Changing a nanobody against chemotaxis protein CheE

The starting design is a nanobody modelled on a mostly helical surface of the Phenylobacterium chemotaxis protein CheE, which it meets with all three CDR loops. Every structure and binding outcome here comes from computation, not experiment.

Target sequence: MTKANVFKYENRLAKSLVTKGGMTASEAIRTATAAVEQVRQPTLNEIDATLREIYELGERLRAGADPEALRAMYAAGNRVVAMAGVFGLAELGQAAYSLCELISRLQTSERHNWRMIEVHLDGLRLLRAPDEHSPEHRQAVLAGLRQVATSIG

Starting nanobody: EVQLVESGGGVVQPGGSLRLSCAASGFTASLIIDYWYRQAAGIERELIAAINVFGITTYVDSVKGRFTISRDNSENTMYLQMNSLRAEDTGLYYCARLSLVRSSGGRVKAYTSWGQGTLVTVSS

The predicted pose of the binder on its target:
Amino acid sequence: MTKANVFKYENRLAKSLVTKGGMTASEAIRTATAAVEQVRQPTLNEIDATLREIYELGERLRAGADPEALRAMYAAGNRVVAMAGVFGLAELGQAAYSLCELISRLQTSERHNWRMIEVHLDGLRLLRAPDEHSPEHRQAVLAGLRQVATSIG
Amino acid sequence: EVQLVESGGGVVQPGGSLRLSCAASGFTASLIIDYWYRQAAGIERELIAAINVFGITTYVDSVKGRFTISRDNSENTMYLQMNSLRAEDTGLYYCARLSLVRSSGGRVKAYTSWGQGTLVTVSS
């Protein structure tokens, strides 16, 4: 009984190691990396589609207060936050989070401020192509957006 | 092209006051943040105050309550009022501006412009 349980444990461990031994740690990492890369382009496409939705809603908000557009922008912004954590777009996600914070505060205070929304949309445009800017510029933009979003009380 | 020119530096006794000015030209941006940095000998340049186009300000703790950043949009000039100056405030003071510029292709780029610096010396 005890020896049989040890063999079962050892066989399961040895079977697991043989499975991994048929593939080295480097090969397992490359296989996982390839799987992540397969979702890269669909994820980027969905981010870009969501950003286009945000920019179209921005045109409505430029024309004046529009609670339905503001709610839709909030929802779309949260989708960008959810998707942008990988593939070098974490800062885009942070800008989208700042936009959602701004919207929440504008809704609570019943204010409309197109210029504050506009600077956030420009931040999204900039951070969608992060390699075109230095890390210092990207962080300065994010800090500026957060300052604007948190100024609404 | 944005050009920044500082003025107002000088020698002052501890407890004294100075007002620095930073005049800017070439204004075209949706987000502008103006900064004051200082650099003491042998130390990295330190951000000390910032103000954006909406008038929102940020200060480091070491200058809070003593320094005030302000901006005059009609003159495209920002200021740093420095009160209750201390020996450790001695250094080269730089203004800087972060601008976001939209191009016709819908791209947005960030630019940072720097001034040449103005020297502040706090000594008896």

Residues are numbered sequentially along each chain, without an antibody scheme. In CDR1, Ser30 hydrogen bonds to target Asp122 and Leu31 rests on target Val119. In CDR2, Phe54 sits among target Arg115, Met116, Val119 and Val148. Thr58 and the backbones of Ile56 and Thr57 hydrogen bond to target Gln147, and Ile56 also lies along target Gln147, Val148 and Ser151.

In CDR3, Leu98 covers target Ala140 and Val141, and Val108 lies against target Asp122, Arg125 and Leu126. Arg102 and Arg107 form salt bridges with target Asp122 and Glu132, respectively. Ala110 rests on target His137 while its backbone hydrogen bonds to target His133, and Thr112 hydrogen bonds to target His137. Each round changes the template, meaning the best nanobody so far.

What happens with L98I and G105S, given that Leu98 covers target Ala140 and Val141 and Gly105 has no lasting contact? Predicted affinity is higher, and both changes enter the template. Ile98 only grazes target Ala140, Ser105 finds no steady partner, and the backbone bond from Ala110 to target His133 is lost. These contacts do not explain the gain, and neither change can be credited alone.

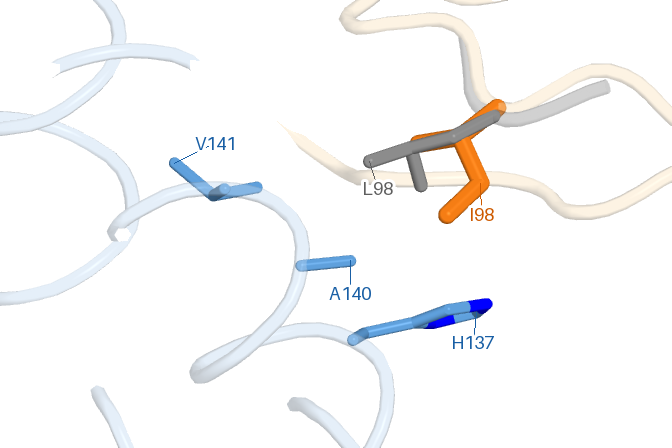
L98I beside target His137, Ala140 and Val141, with the old side chain gray, the new one orange and target residues blue. Each close-up shows one of several predicted models, with close polar atoms joined by dashes; the text follows the consensus of the predictions, so the two can differ.

How do F54Q and A110Y fare, when Phe54 sits among target Arg115, Met116, Val119 and Val148, and Ala110 meets target His137 through packing and a backbone hydrogen bond? The pair gives much lower predicted affinity and is dropped. The variant cannot be placed reliably, so its contacts are unknown. Polar glutamine may suit the largely nonpolar patch poorly, or tyrosine may crowd the histidine.

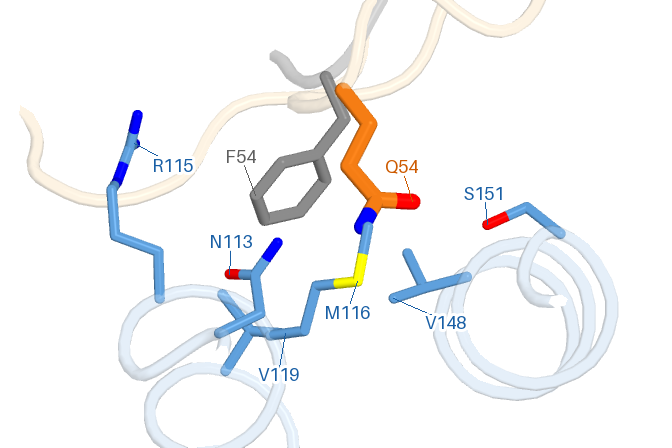
F54Q laid onto the earlier design's pose, near target Arg115, Met116, Val119 and Val148.

What does V53Q do at a CDR2 position that only brushes target Arg115? Predicted affinity comes out higher, so Gln53 is carried forward. It lightly touches target Val119 instead. A polar side chain may be more comfortable than valine at the rim of the interface, but such faint contacts offer no firm explanation.

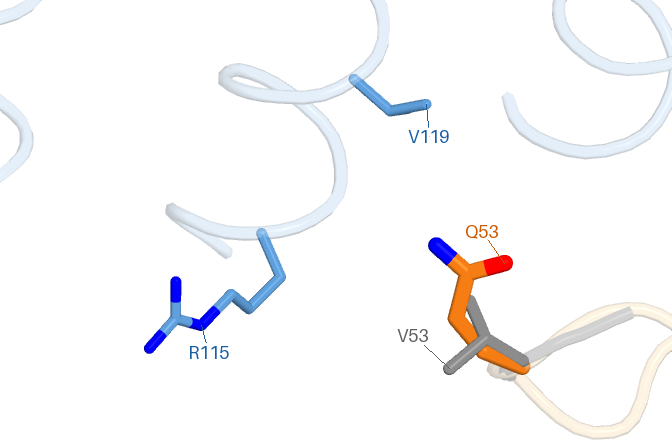
V53Q with target Arg115 and Val119.

What follows from F54L and T57A, which replace the ring on the target's Met116 patch and a threonine that grazes target Gln147? Predicted affinity is far lower, and the template stands. Leu54 keeps target Met116 and Val148 but loses Arg115 and Val119. Ala57 still grazes target Gln147, to which Ile56 gains a backbone hydrogen bond. The likelier cause is that leucine covers less of the patch than a broad, flat ring, although this round does not separate the changes.

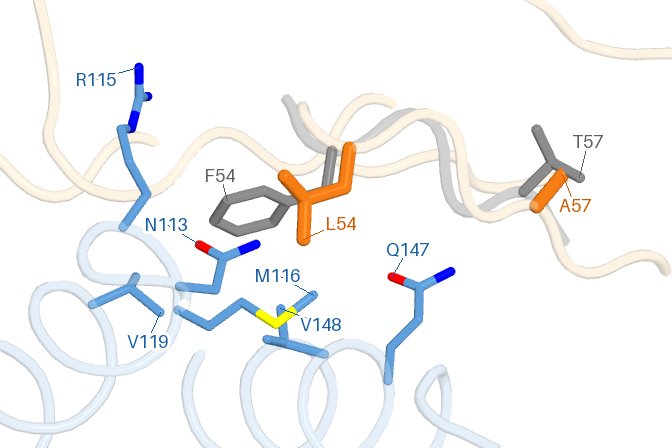
F54L and T57A with target Arg115, Met116, Val119, Gln147 and Val148.

And F54M with A110P, where Phe54 occupies the same patch and Ala110 leans on target His137? This variant is set aside with much lower predicted affinity. No dependable pose emerges. Methionine is nonpolar but lacks the ring's rigid shape, while proline restricts the CDR3 backbone and removes an amide hydrogen, so either could be responsible.

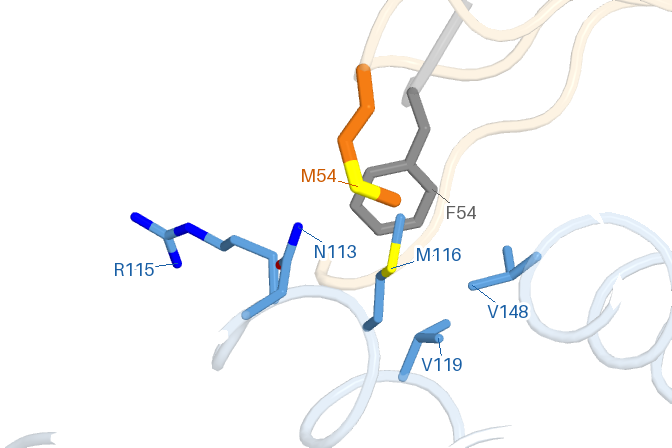
F54M among target Arg115, Met116, Val119 and Val148.

What if A29S, at a CDR1 position without a steady target contact, accompanies F54L on the target's Met116 patch? The result is far lower predicted affinity, and neither change is kept. The modelled placement is too uncertain to read. Since Leu54 has now fared badly beside different peripheral changes, the missing ring is the simplest explanation.

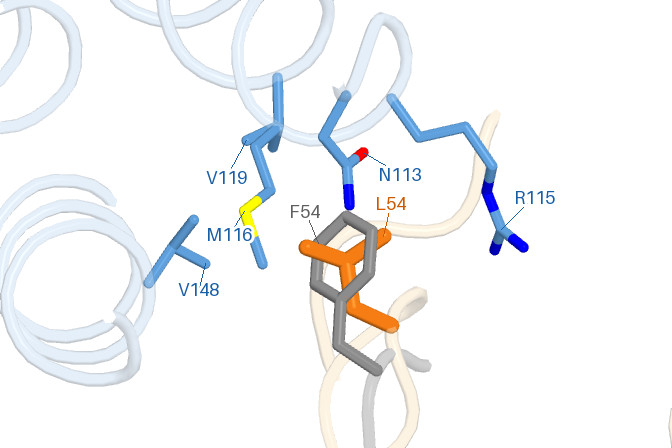
F54L near target Asn113, Arg115, Met116, Val119 and Val148.

How does the nanobody respond to F54Q with T112L, which replace the ring beside target Met116 and a hydrogen bond partner of target His137? Its predicted affinity is much lower, leaving the template as it is. There is no trustworthy pose to inspect. The pair puts an amide on a greasy surface and removes a bonding hydroxyl, and both could carry a cost.

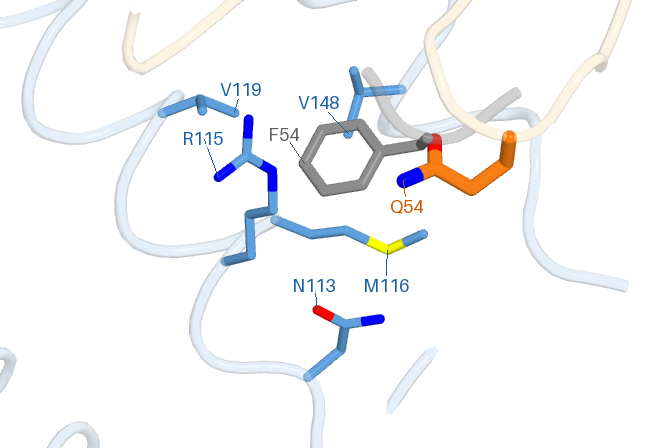
F54Q beside target Arg115, Met116, Val119 and Val148.

What comes of R107K, given the salt bridge between Arg107 and target Glu132? Predicted affinity is about the same, and the template retains arginine. Lys107 forms the same bridge, which suggests that a positive charge on a long side chain matters more here than arginine's particular shape.

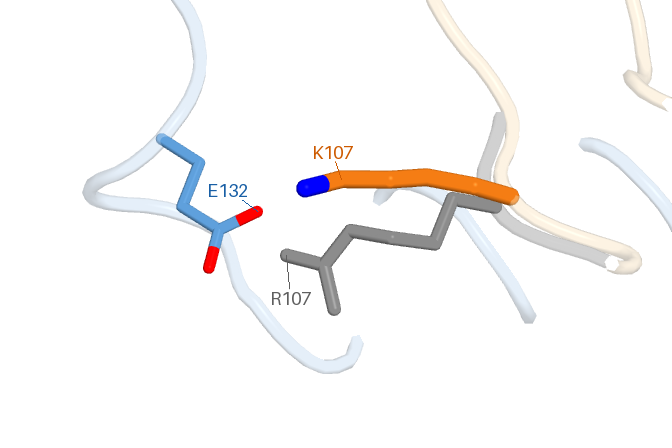
R107K with target Glu132.

What is the effect of L31E, where Leu31 rests on target Val119? This single change makes predicted affinity far lower and is discarded. The variant has no reliable placement. Glutamate probably pays for bringing a charge against a nonpolar valine, and the nearby target Glu118 and Asp122 may repel it as well.

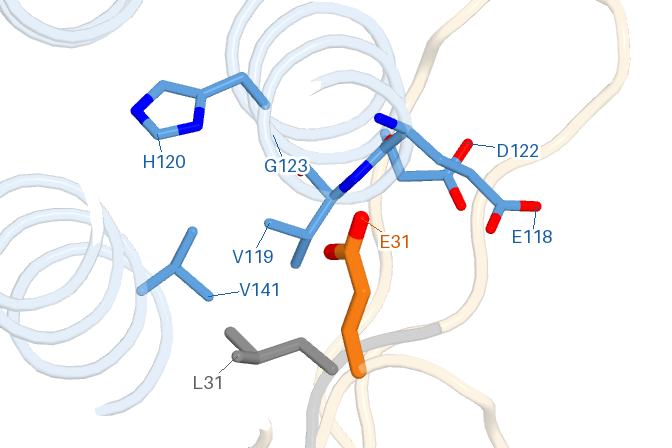
L31E laid onto the earlier design's pose, near target Glu118, Val119 and Asp122.

What does T112L do by itself, at the threonine that hydrogen bonds to target His137? Predicted affinity is lower, so Thr112 stays. Leu112 lies against the histidine without that bond. Elsewhere, Asn52 gains a hydrogen bond to target Gln147, Ile56 leaves target Val148, and the backbone bond to target His133 passes from Val108 to Ala110. Nonpolar contact seems a poor substitute for the hydroxyl, though those other shifts may contribute.

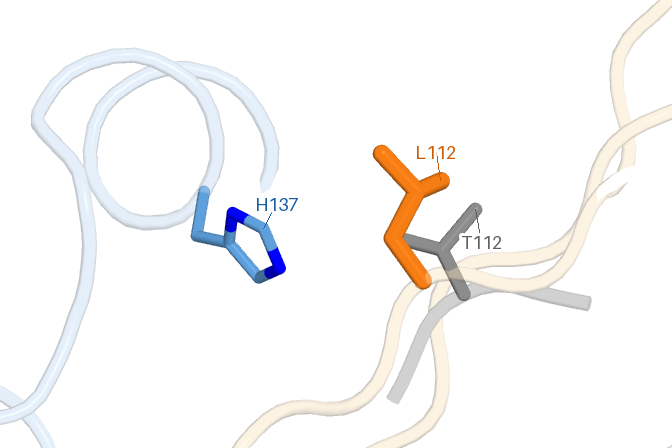
T112L with target His137.

How do V108Y and K109T turn out? Val108 lies against target Asp122, Arg125 and Leu126 with its backbone bonded to target His133, while Lys109 skims target Leu126 and His133. With both replaced, predicted affinity is much lower, and the template holds. Tyr108 keeps the packing and hydrogen bonds to target Asp122, but lacks the backbone bond; Thr109 skims the same residues as lysine.

Ser30, Asn52 and Ile98 gain contacts, yet Arg102 loses its salt bridges to target Glu118 and Asp122, and Leu100 leaves target Val141. The bulky tyrosine may displace its CDR3 neighbors, although a role for K109T cannot be excluded.

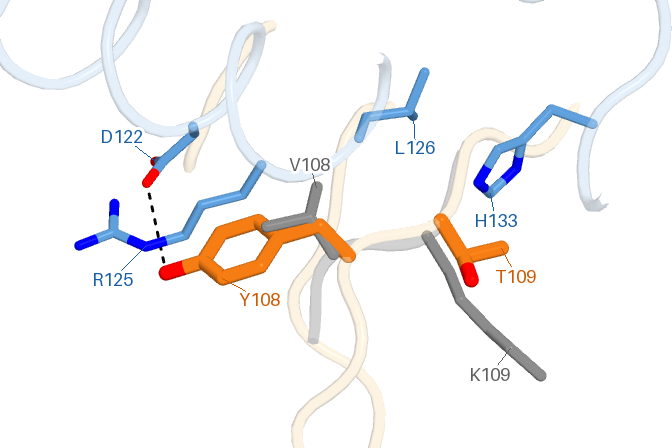
V108Y and K109T with target Asp122, Arg125, Leu126 and His133.

What about L31V and T58Y, when Leu31 touches target Val119 and Thr58 hydrogen bonds to target Gln147? Together they give far lower predicted affinity and are not adopted. The pose is too doubtful to supply contacts. The shorter valine may not reach its partner, or tyrosine may be too large for the space beside the target's glutamine.

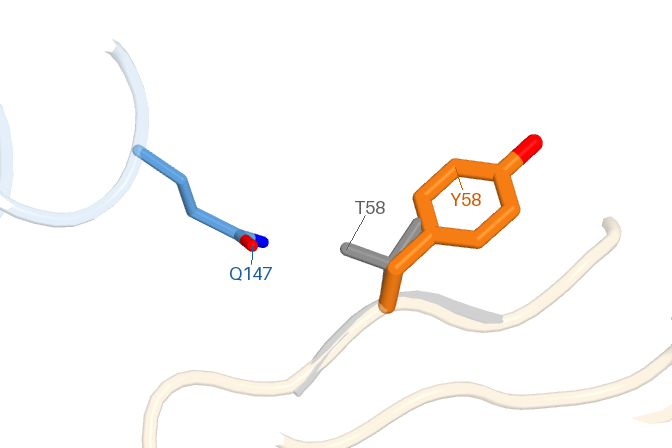
T58Y laid onto the earlier design's pose, beside target Gln147.

Where do T58N and I98F lead, with Thr58 bonded to target Gln147 and Ile98 now resting on target His137? Predicted affinity is higher, and this variant becomes the template. Phe98 spans target His137, Ala140 and Val141, whereas Asn58 only brushes target Gln147 and Val108 loses its backbone bond to target His133. The ring's wider coverage of the helix plausibly outweighs the lost hydrogen bonds, but neither change is tested alone.

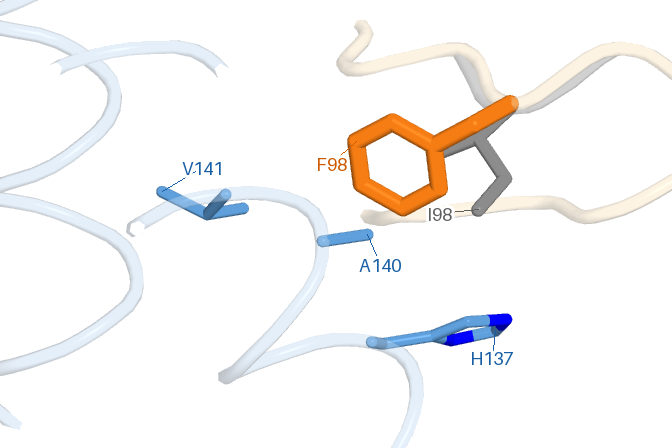
I98F with target His137, Ala140 and Val141.

What does S103D bring to a CDR3 position with no persistent target contact? Predicted affinity is essentially unchanged, and Ser103 remains. Aspartate finds no partner either, so its charge probably stays in solvent.

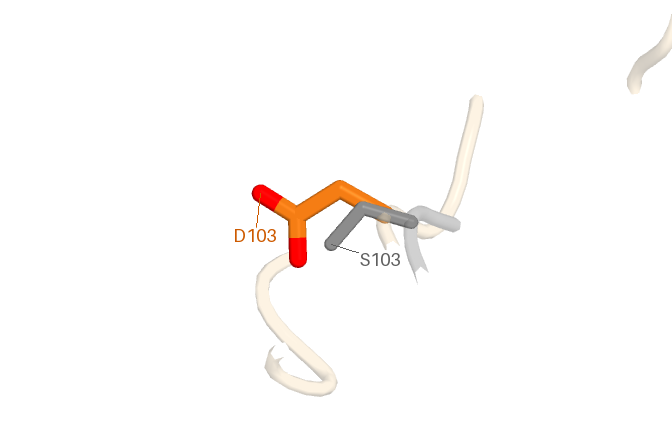
S103D, with no target residue close enough to be drawn.

How does F54G fare alongside G106Y, given that Phe54 fills the target's Met116 patch and Gly106 just reaches target Arg125? Far lower predicted affinity rules the pair out. No convincing pose is found. Glycine leaves no side chain to cover the patch, and tyrosine at position 106 may also restrict a flexible part of CDR3.

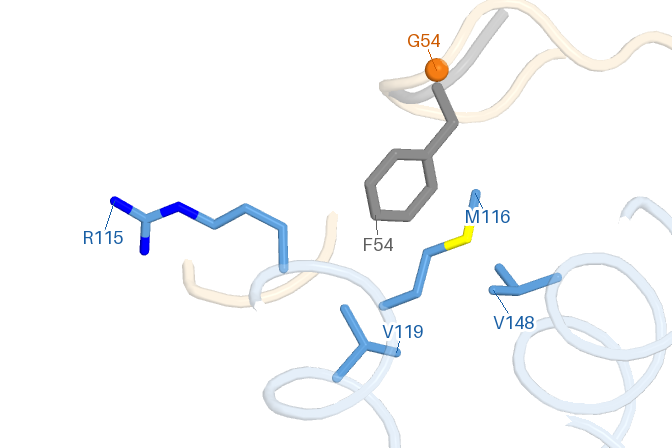
F54G laid onto the earlier design's pose, near target Arg115, Met116, Val119 and Val148.

What results from Y35G and F54L, where Tyr35 of CDR1 grazes target Ala140 and Phe54 holds its usual patch? Predicted affinity ends up much lower, and both original residues stay. The new contacts cannot be assigned with confidence. The loss agrees with the other Leu54 variants, though removing a large tyrosine could also unsettle the nanobody's own structure.

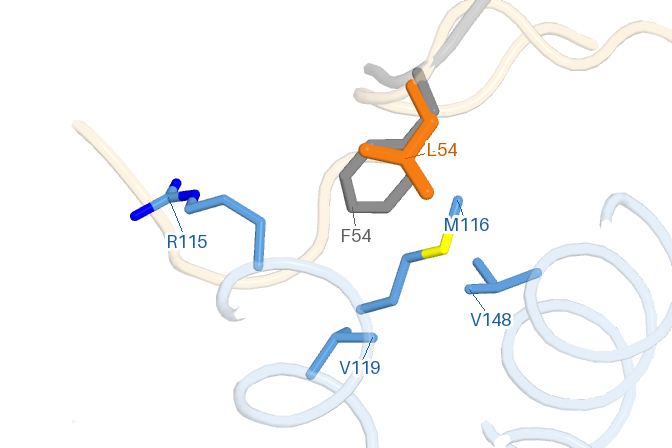
F54L with target Arg115, Met116, Val119 and Val148.

What happens in CDR2 with N52Y and T57Y, when both old residues lightly touch target Gln147 and Asn52 also brushes target Val148? The variant has lower predicted affinity and is left behind. Tyr52 settles against target Ala143, Gly144 and Gln147, while Tyr57 makes no lasting contact. Meanwhile Phe54 loses target Val119 and Leu100 loses target Val141. The added bulk may shift the nanobody enough to loosen more valuable packing.

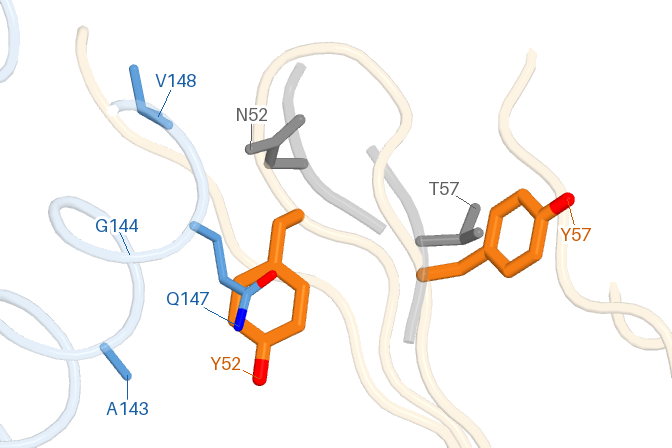
N52Y and T57Y with target Ala143, Gly144, Gln147 and Val148.

How does L100M compare with the template, whose Leu100 lies against target Asp122, Leu126 and Val141? Predicted affinity is roughly level, so leucine is retained. Met100 keeps those partners and also reaches target Val119 and Gly123. The cost of ordering a more flexible side chain may cancel the benefit of its wider reach.

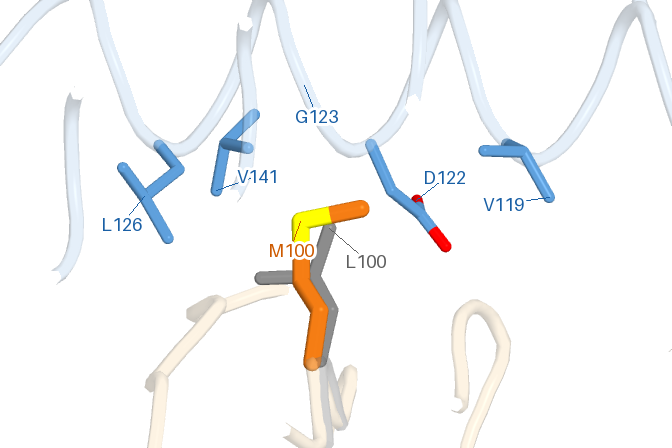
L100M with target Val119, Asp122, Gly123, Leu126 and Val141.

The best design overall is the template formed by the round with T58N and I98F. Relative to the start it carries V53Q, T58N, L98F and G105S. Its predicted affinity is far higher, and its interface is modelled with confidence.

Final nanobody: EVQLVESGGGVVQPGGSLRLSCAASGFTASLIIDYWYRQAAGIERELIAAINQFGITNYVDSVKGRFTISRDNSENTMYLQMNSLRAEDTGLYYCARFSLVRSSSGRVKAYTSWGQGTLVTVSS

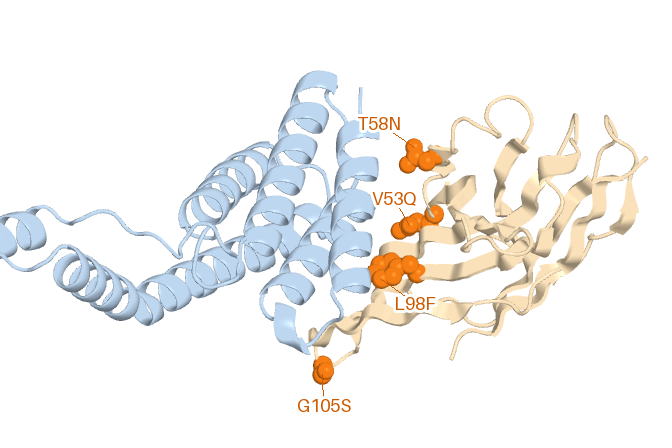
The whole final complex, with the target pale blue, the binder pale orange and side chains that differ from the start as orange spheres.

For this target, the predictions favor a binder that covers the nonpolar helix surfaces with well-fitted hydrophobic side chains. Phe54 belongs among target Arg115, Met116, Val119 and Val148: every variant replacing it has much lower predicted affinity, although each also carries another change. Leu31 suits target Val119, Leu100 or methionine suits target Leu126 and Val141, and Phe98, which arrives together with Asn58, appears to suit target His137, Ala140 and Val141.

Around that core, the predictions favor Thr112 hydrogen bonding to target His137, arginine or lysine at position 107 facing target Glu132, and glutamine over valine at position 53. The best design also keeps Ser30 bonded to target Asp122, Ile56 against target Gln147 and Ser151, Arg102 paired with target Glu118 and Asp122, and a compact Val108 beside target Leu126. The predictions argue against a negative charge at binder position 31, leucine at 112 and loss of the ring at 54. More tentatively, they discourage bulky tyrosines at positions such as 52 and 108, where new local contacts come with the loss of established ones elsewhere.